Scientist: How does a binder grip a helical surface made largely of alanine, glycine and proline, with a few charged side chains among them? That is the problem posed by this site on a bacterial YCII-related domain-containing protein.

The target sequence is: MKYAAVIEYLQDAEVVNAHRPAHRAYLAGLLAEGKLAASGPFVDGFGALIVYEADSLEAAEALIQNDPFKAAGVFLRWTVREWKVVISSPTAMTVA

The starting minibinder is: SPPEHPPSAREVRFMVEALEELLEARKAGKVTERQFRTELAIIRDVYRRLGLSELFAAIVRAN

In silico complex, binder last:
Amino acid sequence: MKYAAVIEYLQDAEVVNAHRPAHRAYLAGLLAEGKLAASGPFVDGFGALIVYEADSLEAAEALIQNDPFKAAGVFLRWTVREWKVVISSPTAMTVA
Amino acid sequence: SPPEHPPSAREVRFMVEALEELLEARKAGKVTERQFRTELAIIRDVYRRLGLSELFAAIVRAN
């Protein structure tokens, strides 16, 4: 099942950028384990959309809680909602 | 859980870049020593879980 997390970051670009390497490594691990469908920051630099592949809302929340950005205080607040993919375009979602 | 697949070349490249950026951030004084140790341990664990412990050690030794 997919879970869409919309996340607000701490408004301190220096802190966000300093902790981004650990966050990105964490997400790469989730991707290799089949636990991540998509991730990226909003272009304003102070939030992200992360779509998890998880067995429950509780499992998706645990993936957020274990993210280095959570421990670093970068994740200020978020919402997590189960997401049903009805229409998609793999071509439009290609990472350059 | 074990990885669903071995990491792709793109995933490995992304992990290498992330580790190198953390090492550079420490060198530039952009993270505290406490934050550096905590985040390095997280990255190390990801590499270990993906069977990349030798690569992790090689990168750390080179930087």

Colleague: It lays two helices against the site. The structures and binding effects here all come from computation, not measurement. Each mutant is compared with the template, meaning the best design so far.

Scientist: What does changing binder valine 46 to histidine do to target engagement?

Colleague: Weaker engagement is predicted. Val46, in helix 2, rests against target Ala25, whereas the histidine mutant cannot be placed with confidence. A larger, more polar ring may fit poorly there. Valine stays.

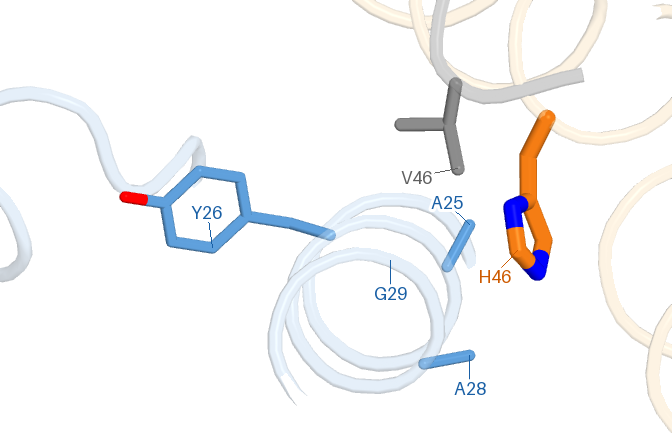
Binder valine 46 to histidine, with the old side chain gray, the new one orange, and target Ala25, Tyr26, Ala28 and Gly29 blue. Throughout, dashed lines are the polar contacts of just the one model drawn; the text counts only contacts that most of the models share.

Scientist: True or false: isoleucine 42 to leucine weakens the binder.

Colleague: False; predicted binding barely shifts. Ile42, in helix 2, touches target Pro68, and leucine reaches target Ala22 as well, while binder Glu4 loses contact with target Gly34. The exchange brings no clear benefit, so the template stands.

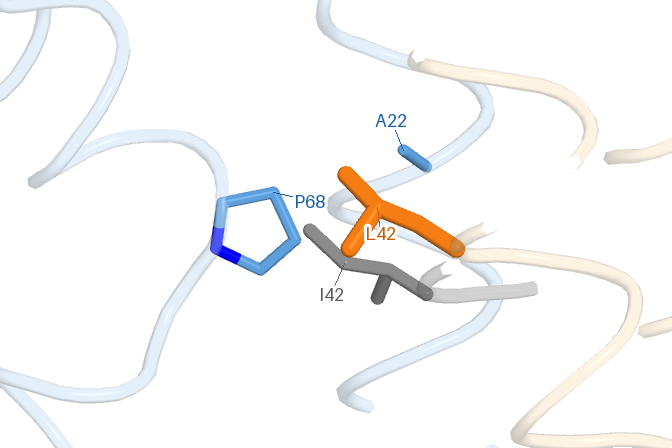
Binder isoleucine 42 to leucine, with target Ala22 and Pro68.

Scientist: Stronger or weaker for binder lysine 30 to phenylalanine?

Colleague: Neither; the predictions are about equal. This loop lysine only grazes target Ala18, and the phenylalanine finds no lasting partner. Binder Arg10 picks up target Val95 elsewhere, but the mutation is not kept.

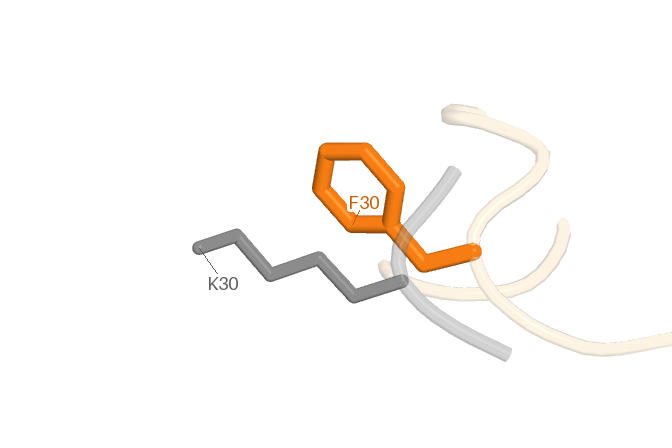
Binder lysine 30 to phenylalanine, with no target residue near enough to draw.

Scientist: Is binder isoleucine 42 to threonine a gain-of-affinity mutation?

Colleague: No, computed affinity is essentially unchanged. The smaller, polar threonine still reaches target Pro68. Together with the leucine result, that suggests a tolerant position. Isoleucine remains.

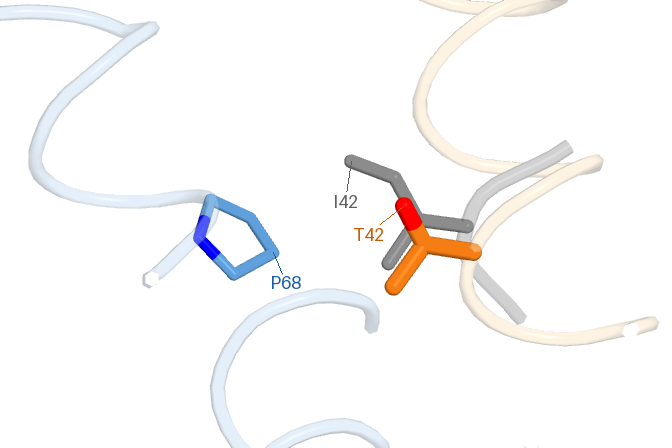
Binder isoleucine 42 to threonine, with target Pro68.

Scientist: Would serine 1 to alanine be a step backward for this binder?

Colleague: No, the prediction is more like standing still. Either residue at the chain's tip just brushes target Glu33 and Lys35, so the hydroxyl seems to matter little. Binder Val31 loses contact with target Ala18, and the template is unchanged.

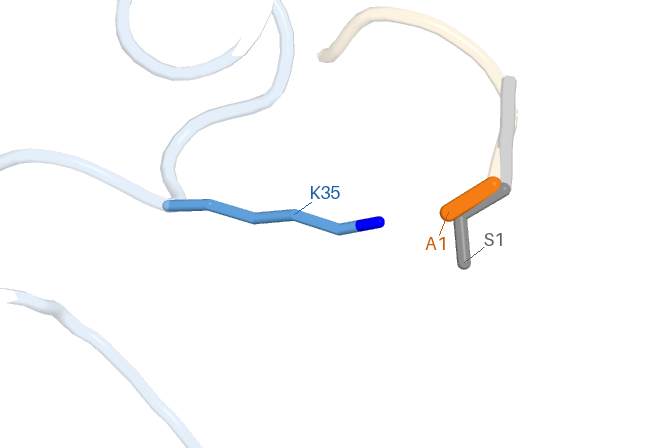
Binder serine 1 to alanine, with target Lys35.

Scientist: What is the expected binding outcome of binder isoleucine 43 to asparagine?

Colleague: Likely impaired relative to the template. Ile43, in helix 2, covers target Ala22 and Ala25, and no reliable arrangement emerges for asparagine. Those methyl side chains offer an amide no hydrogen bonds to replace the ones it makes with water, which may explain the loss. Isoleucine stays.

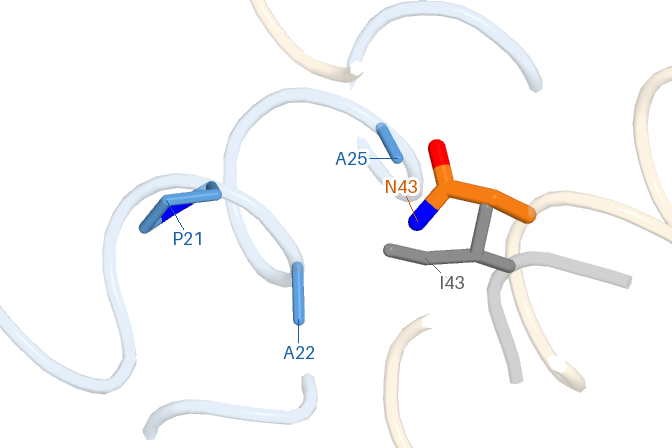
Binder isoleucine 43 to asparagine, with target Pro21, Ala22 and Ala25.

Scientist: Predict the effect of two binder mutations together: glutamate 11 to valine and methionine 15 to leucine.

Colleague: Stronger engagement is expected, and this becomes the template. Both sit in helix 1. Val11 keeps glutamate's contacts with target Leu31 and Ala32 and adds Ala28. Leu15 keeps methionine's contact with target Ala28 and adds Ala25. Meanwhile, binder Glu4 loses its backbone hydrogen bond to target Ala32 and its contacts with Glu33 and Gly34. Better nonpolar coverage plausibly outweighs that, though neither mutation can be credited alone.

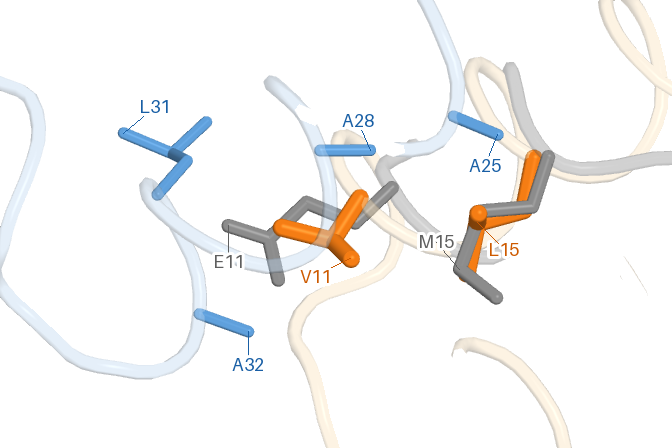
Binder glutamate 11 to valine and methionine 15 to leucine, with target Ala25, Ala28, Leu31 and Ala32.

Scientist: True or false: leucine 15 to phenylalanine weakens the binder.

Colleague: True, predicted binding becomes far weaker. Leucine lies against target Ala25 and Ala28, while the phenylalanine mutant has no dependable placement. I infer that the helices approach too closely here for a rigid ring. Leucine stays.

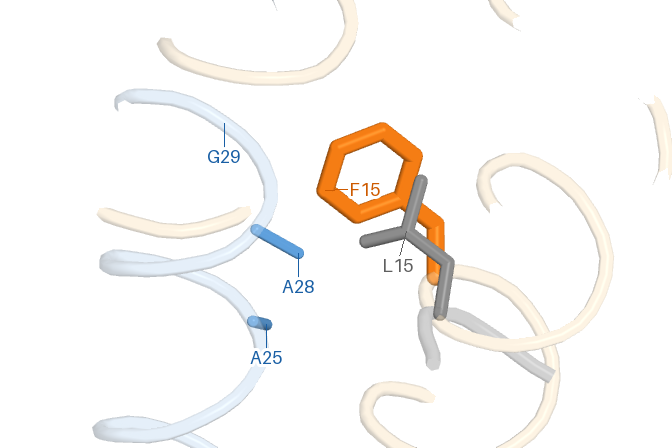
Binder leucine 15 to phenylalanine, with target Ala25, Ala28 and Gly29.

Scientist: Pick the word for binder glutamate 21 to aspartate: stronger or weaker?

Colleague: Neither; modelled binding is about equal. Glu21, in helix 1, touches target Pro21 and forms a salt bridge with target Arg24. The shorter aspartate keeps only the proline contact, and binder Val11 loses target Ala32. That bridge apparently contributes little, as is common for ion pairs exposed to water. The template keeps glutamate.

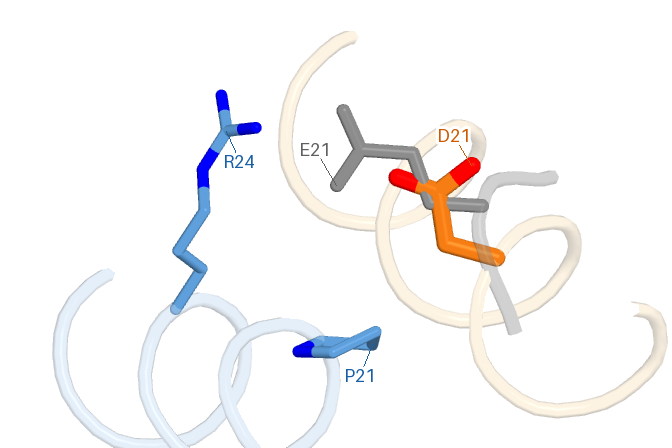
Binder glutamate 21 to aspartate, with target Pro21 and Arg24.

Scientist: Does binder alanine 25 to leucine gain affinity?

Colleague: Yes, predicted affinity improves greatly, giving a new template. The alanine, in helix 1, makes no consistent contact, but leucine reaches target Pro21. Covering that nonpolar ring is a plausible cause, although the neighbours shift too. Binder Glu17 and Glu21 gain salt bridges to target Arg24 and Arg20, respectively. Binder Ala18 trades target Pro21 for Arg24, and binder Gln35 loses target His19.

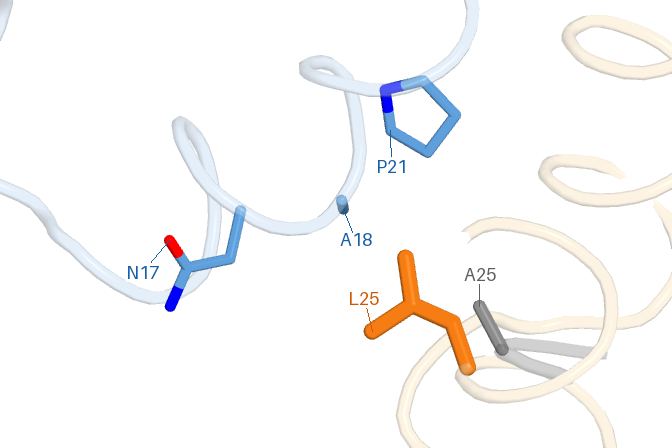
Binder alanine 25 to leucine, with target Asn17, Ala18 and Pro21.

Scientist: Would glutamate 21 to tryptophan set the binder back?

Colleague: No, it is predicted to hold its ground. Glu21 now touches target Arg20 and Pro21 and pairs with the charges of Arg20 and Arg24. Tryptophan lies against all three without salt bridges, and binder Glu17 loses its bridge too. Binder Phe14 moves from target Arg24 and Ala28 to Leu31, while binder Leu25 gains target Ala18. Packing may offset the lost charge pairs, or they may be worth little. Glutamate remains.

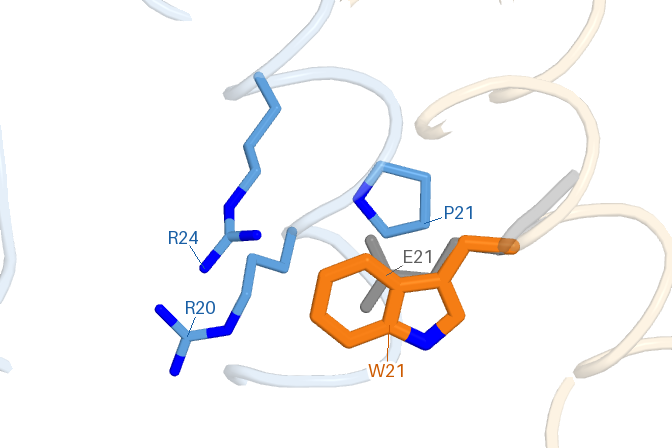
Binder glutamate 21 to tryptophan, with target Arg20, Pro21 and Arg24.

Scientist: How does binder leucine 22 to glutamate, together with leucine 50 to tyrosine, compare with the template?

Colleague: Binding is expected to be impaired, so neither is kept. In helix 1, Glu22 touches target Pro21 as leucine does. In helix 2, Tyr50 retains leucine's contact with target Ala32 and adds Gly29 and Glu33, hydrogen bonding to the glycine's backbone and to the glutamate. Binder Phe14 again trades target Arg24 and Ala28 for Leu31, and binder Ala18 loses target Arg24. A charge beside proline or tyrosine's bulk could be responsible, but this pair cannot separate them.

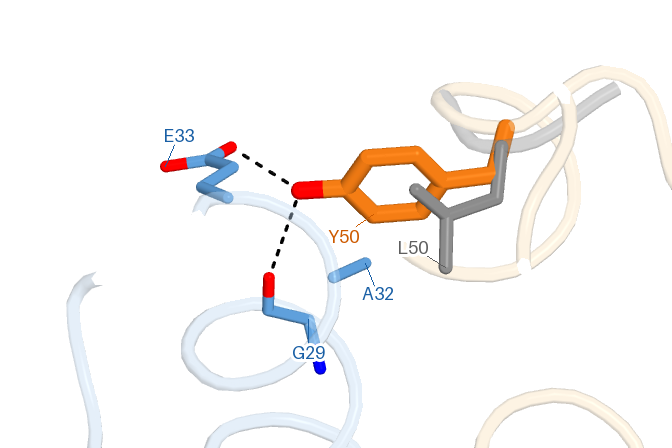
Binder leucine 50 to tyrosine, with target Gly29, Ala32 and Glu33.

Scientist: Predict the consequence of binder leucine 15 to phenylalanine on the present template.

Colleague: Much weaker engagement is predicted, so leucine stays. The ring touches target Ala28 and Gly29, where leucine touches Ala25 and Ala28. Binder Val11 loses target Ala28, and binder Phe14 leaves target Arg24 and Ala28 for Leu31. That fits the idea of an oversized side chain displacing its neighbours.

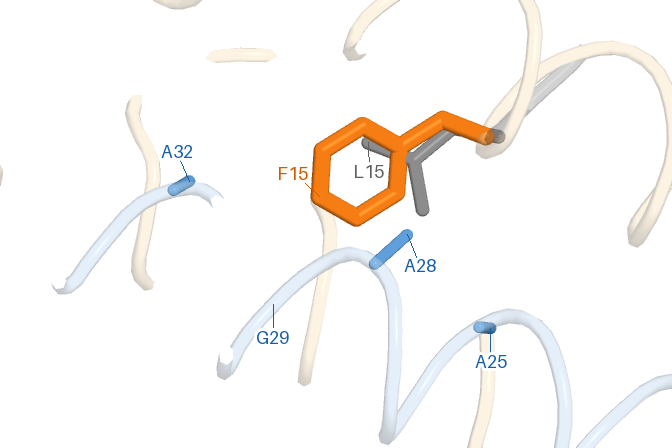
Binder leucine 15 to phenylalanine, with target Ala25, Ala28, Gly29 and Ala32.

Scientist: True or false: phenylalanine 14 to isoleucine weakens the binder.

Colleague: False, it is predicted to bind more strongly and becomes the template. At this helix 1 position, isoleucine keeps the contact with target Ala28 but gives up Arg24. Binder Ala18 returns from target Arg24 to Pro21, and binder Glu17 and Glu21 lose their respective bridges to target Arg24 and Arg20. The contacts alone don't explain the gain; perhaps removing the ring eases crowding.

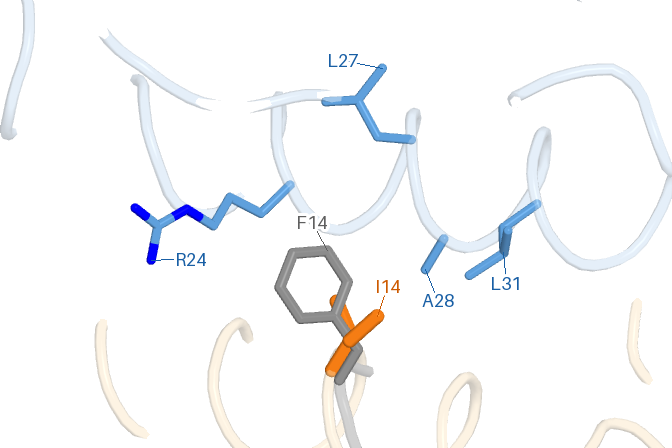
Binder phenylalanine 14 to isoleucine, with target Arg24, Leu27, Ala28 and Leu31.

Scientist: Stronger or weaker for binder isoleucine 14 to glutamate?

Colleague: Neither; computed binding is about equal, and isoleucine stays. Glutamate exchanges contact with target Ala28 for a salt bridge to target Arg24, which binder Glu17 and Ala18 also regain as a partner. Binder Arg10 gains target Val95, while binder Val11 and Ala18 lose target Ala28 and Pro21, respectively. Since such different residues do equally well, isoleucine's advantage over phenylalanine may owe more to size than to hydrophobic contact.

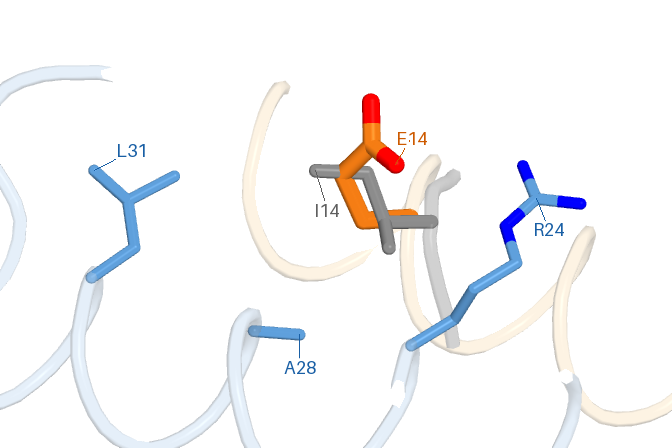
Binder isoleucine 14 to glutamate, with target Arg24, Ala28 and Leu31.

Scientist: Is binder glutamate 39 to glutamine a gain-of-affinity mutation?

Colleague: Yes, predicted affinity improves, and it is kept. Glu39, in helix 2, touches and hydrogen bonds to target His19. Glutamine rests against target His19 and Ala22 and bonds instead to the backbone of target Ala18 and Ala22. Binder Gln35 also regains target His19. An amide can donate a hydrogen bond to a backbone carbonyl, which a carboxylate cannot, and it costs less to bury. Either may help.

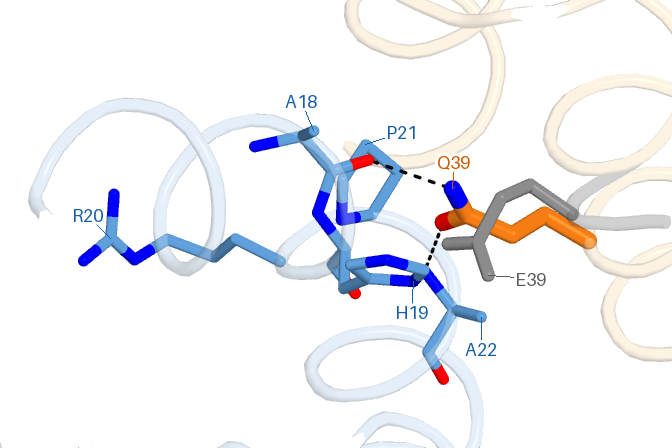
Binder glutamate 39 to glutamine, with target Ala18, His19, Arg20, Pro21 and Ala22.

Scientist: Which design ranks best overall?

Colleague: The one carrying Val11, Ile14, Leu15, Leu25 and Gln39. It is predicted to bind far better than the start, with a confidently modelled interface.

Its sequence is: SPPEHPPSARVVRILVEALEELLELRKAGKVTERQFRTQLAIIRDVYRRLGLSELFAAIVRAN

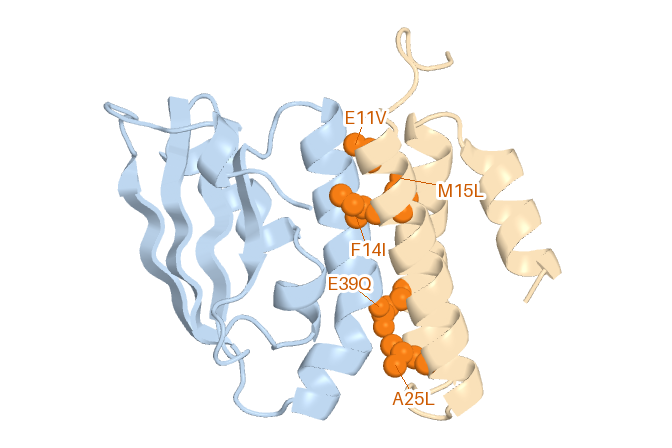
The final complex, with the target pale blue, the binder pale orange, and side chains that differ from the start as orange spheres.

Scientist: So what does this target want from a binder?

Colleague: The predictions favor aliphatic side chains over its small nonpolar residues. In binder helix 1, that means Leu25 on target Pro21, and the Val11 and Leu15 pair across target Ala25, Ala28, Leu31 and Ala32. In helix 2, it means Ile43 and Val46 around target Ala25, plus a neutral amide at position 39 to meet the target backbone. Binder position 14 does better with something smaller than phenylalanine, while positions 1, 21, 30 and 42 tolerate the replacements tried.

They disfavor phenylalanine at binder position 15, asparagine at 43, histidine at 46, and Glu22 combined with Tyr50. Close fit appears to count for more here than salt bridges to the target's arginines.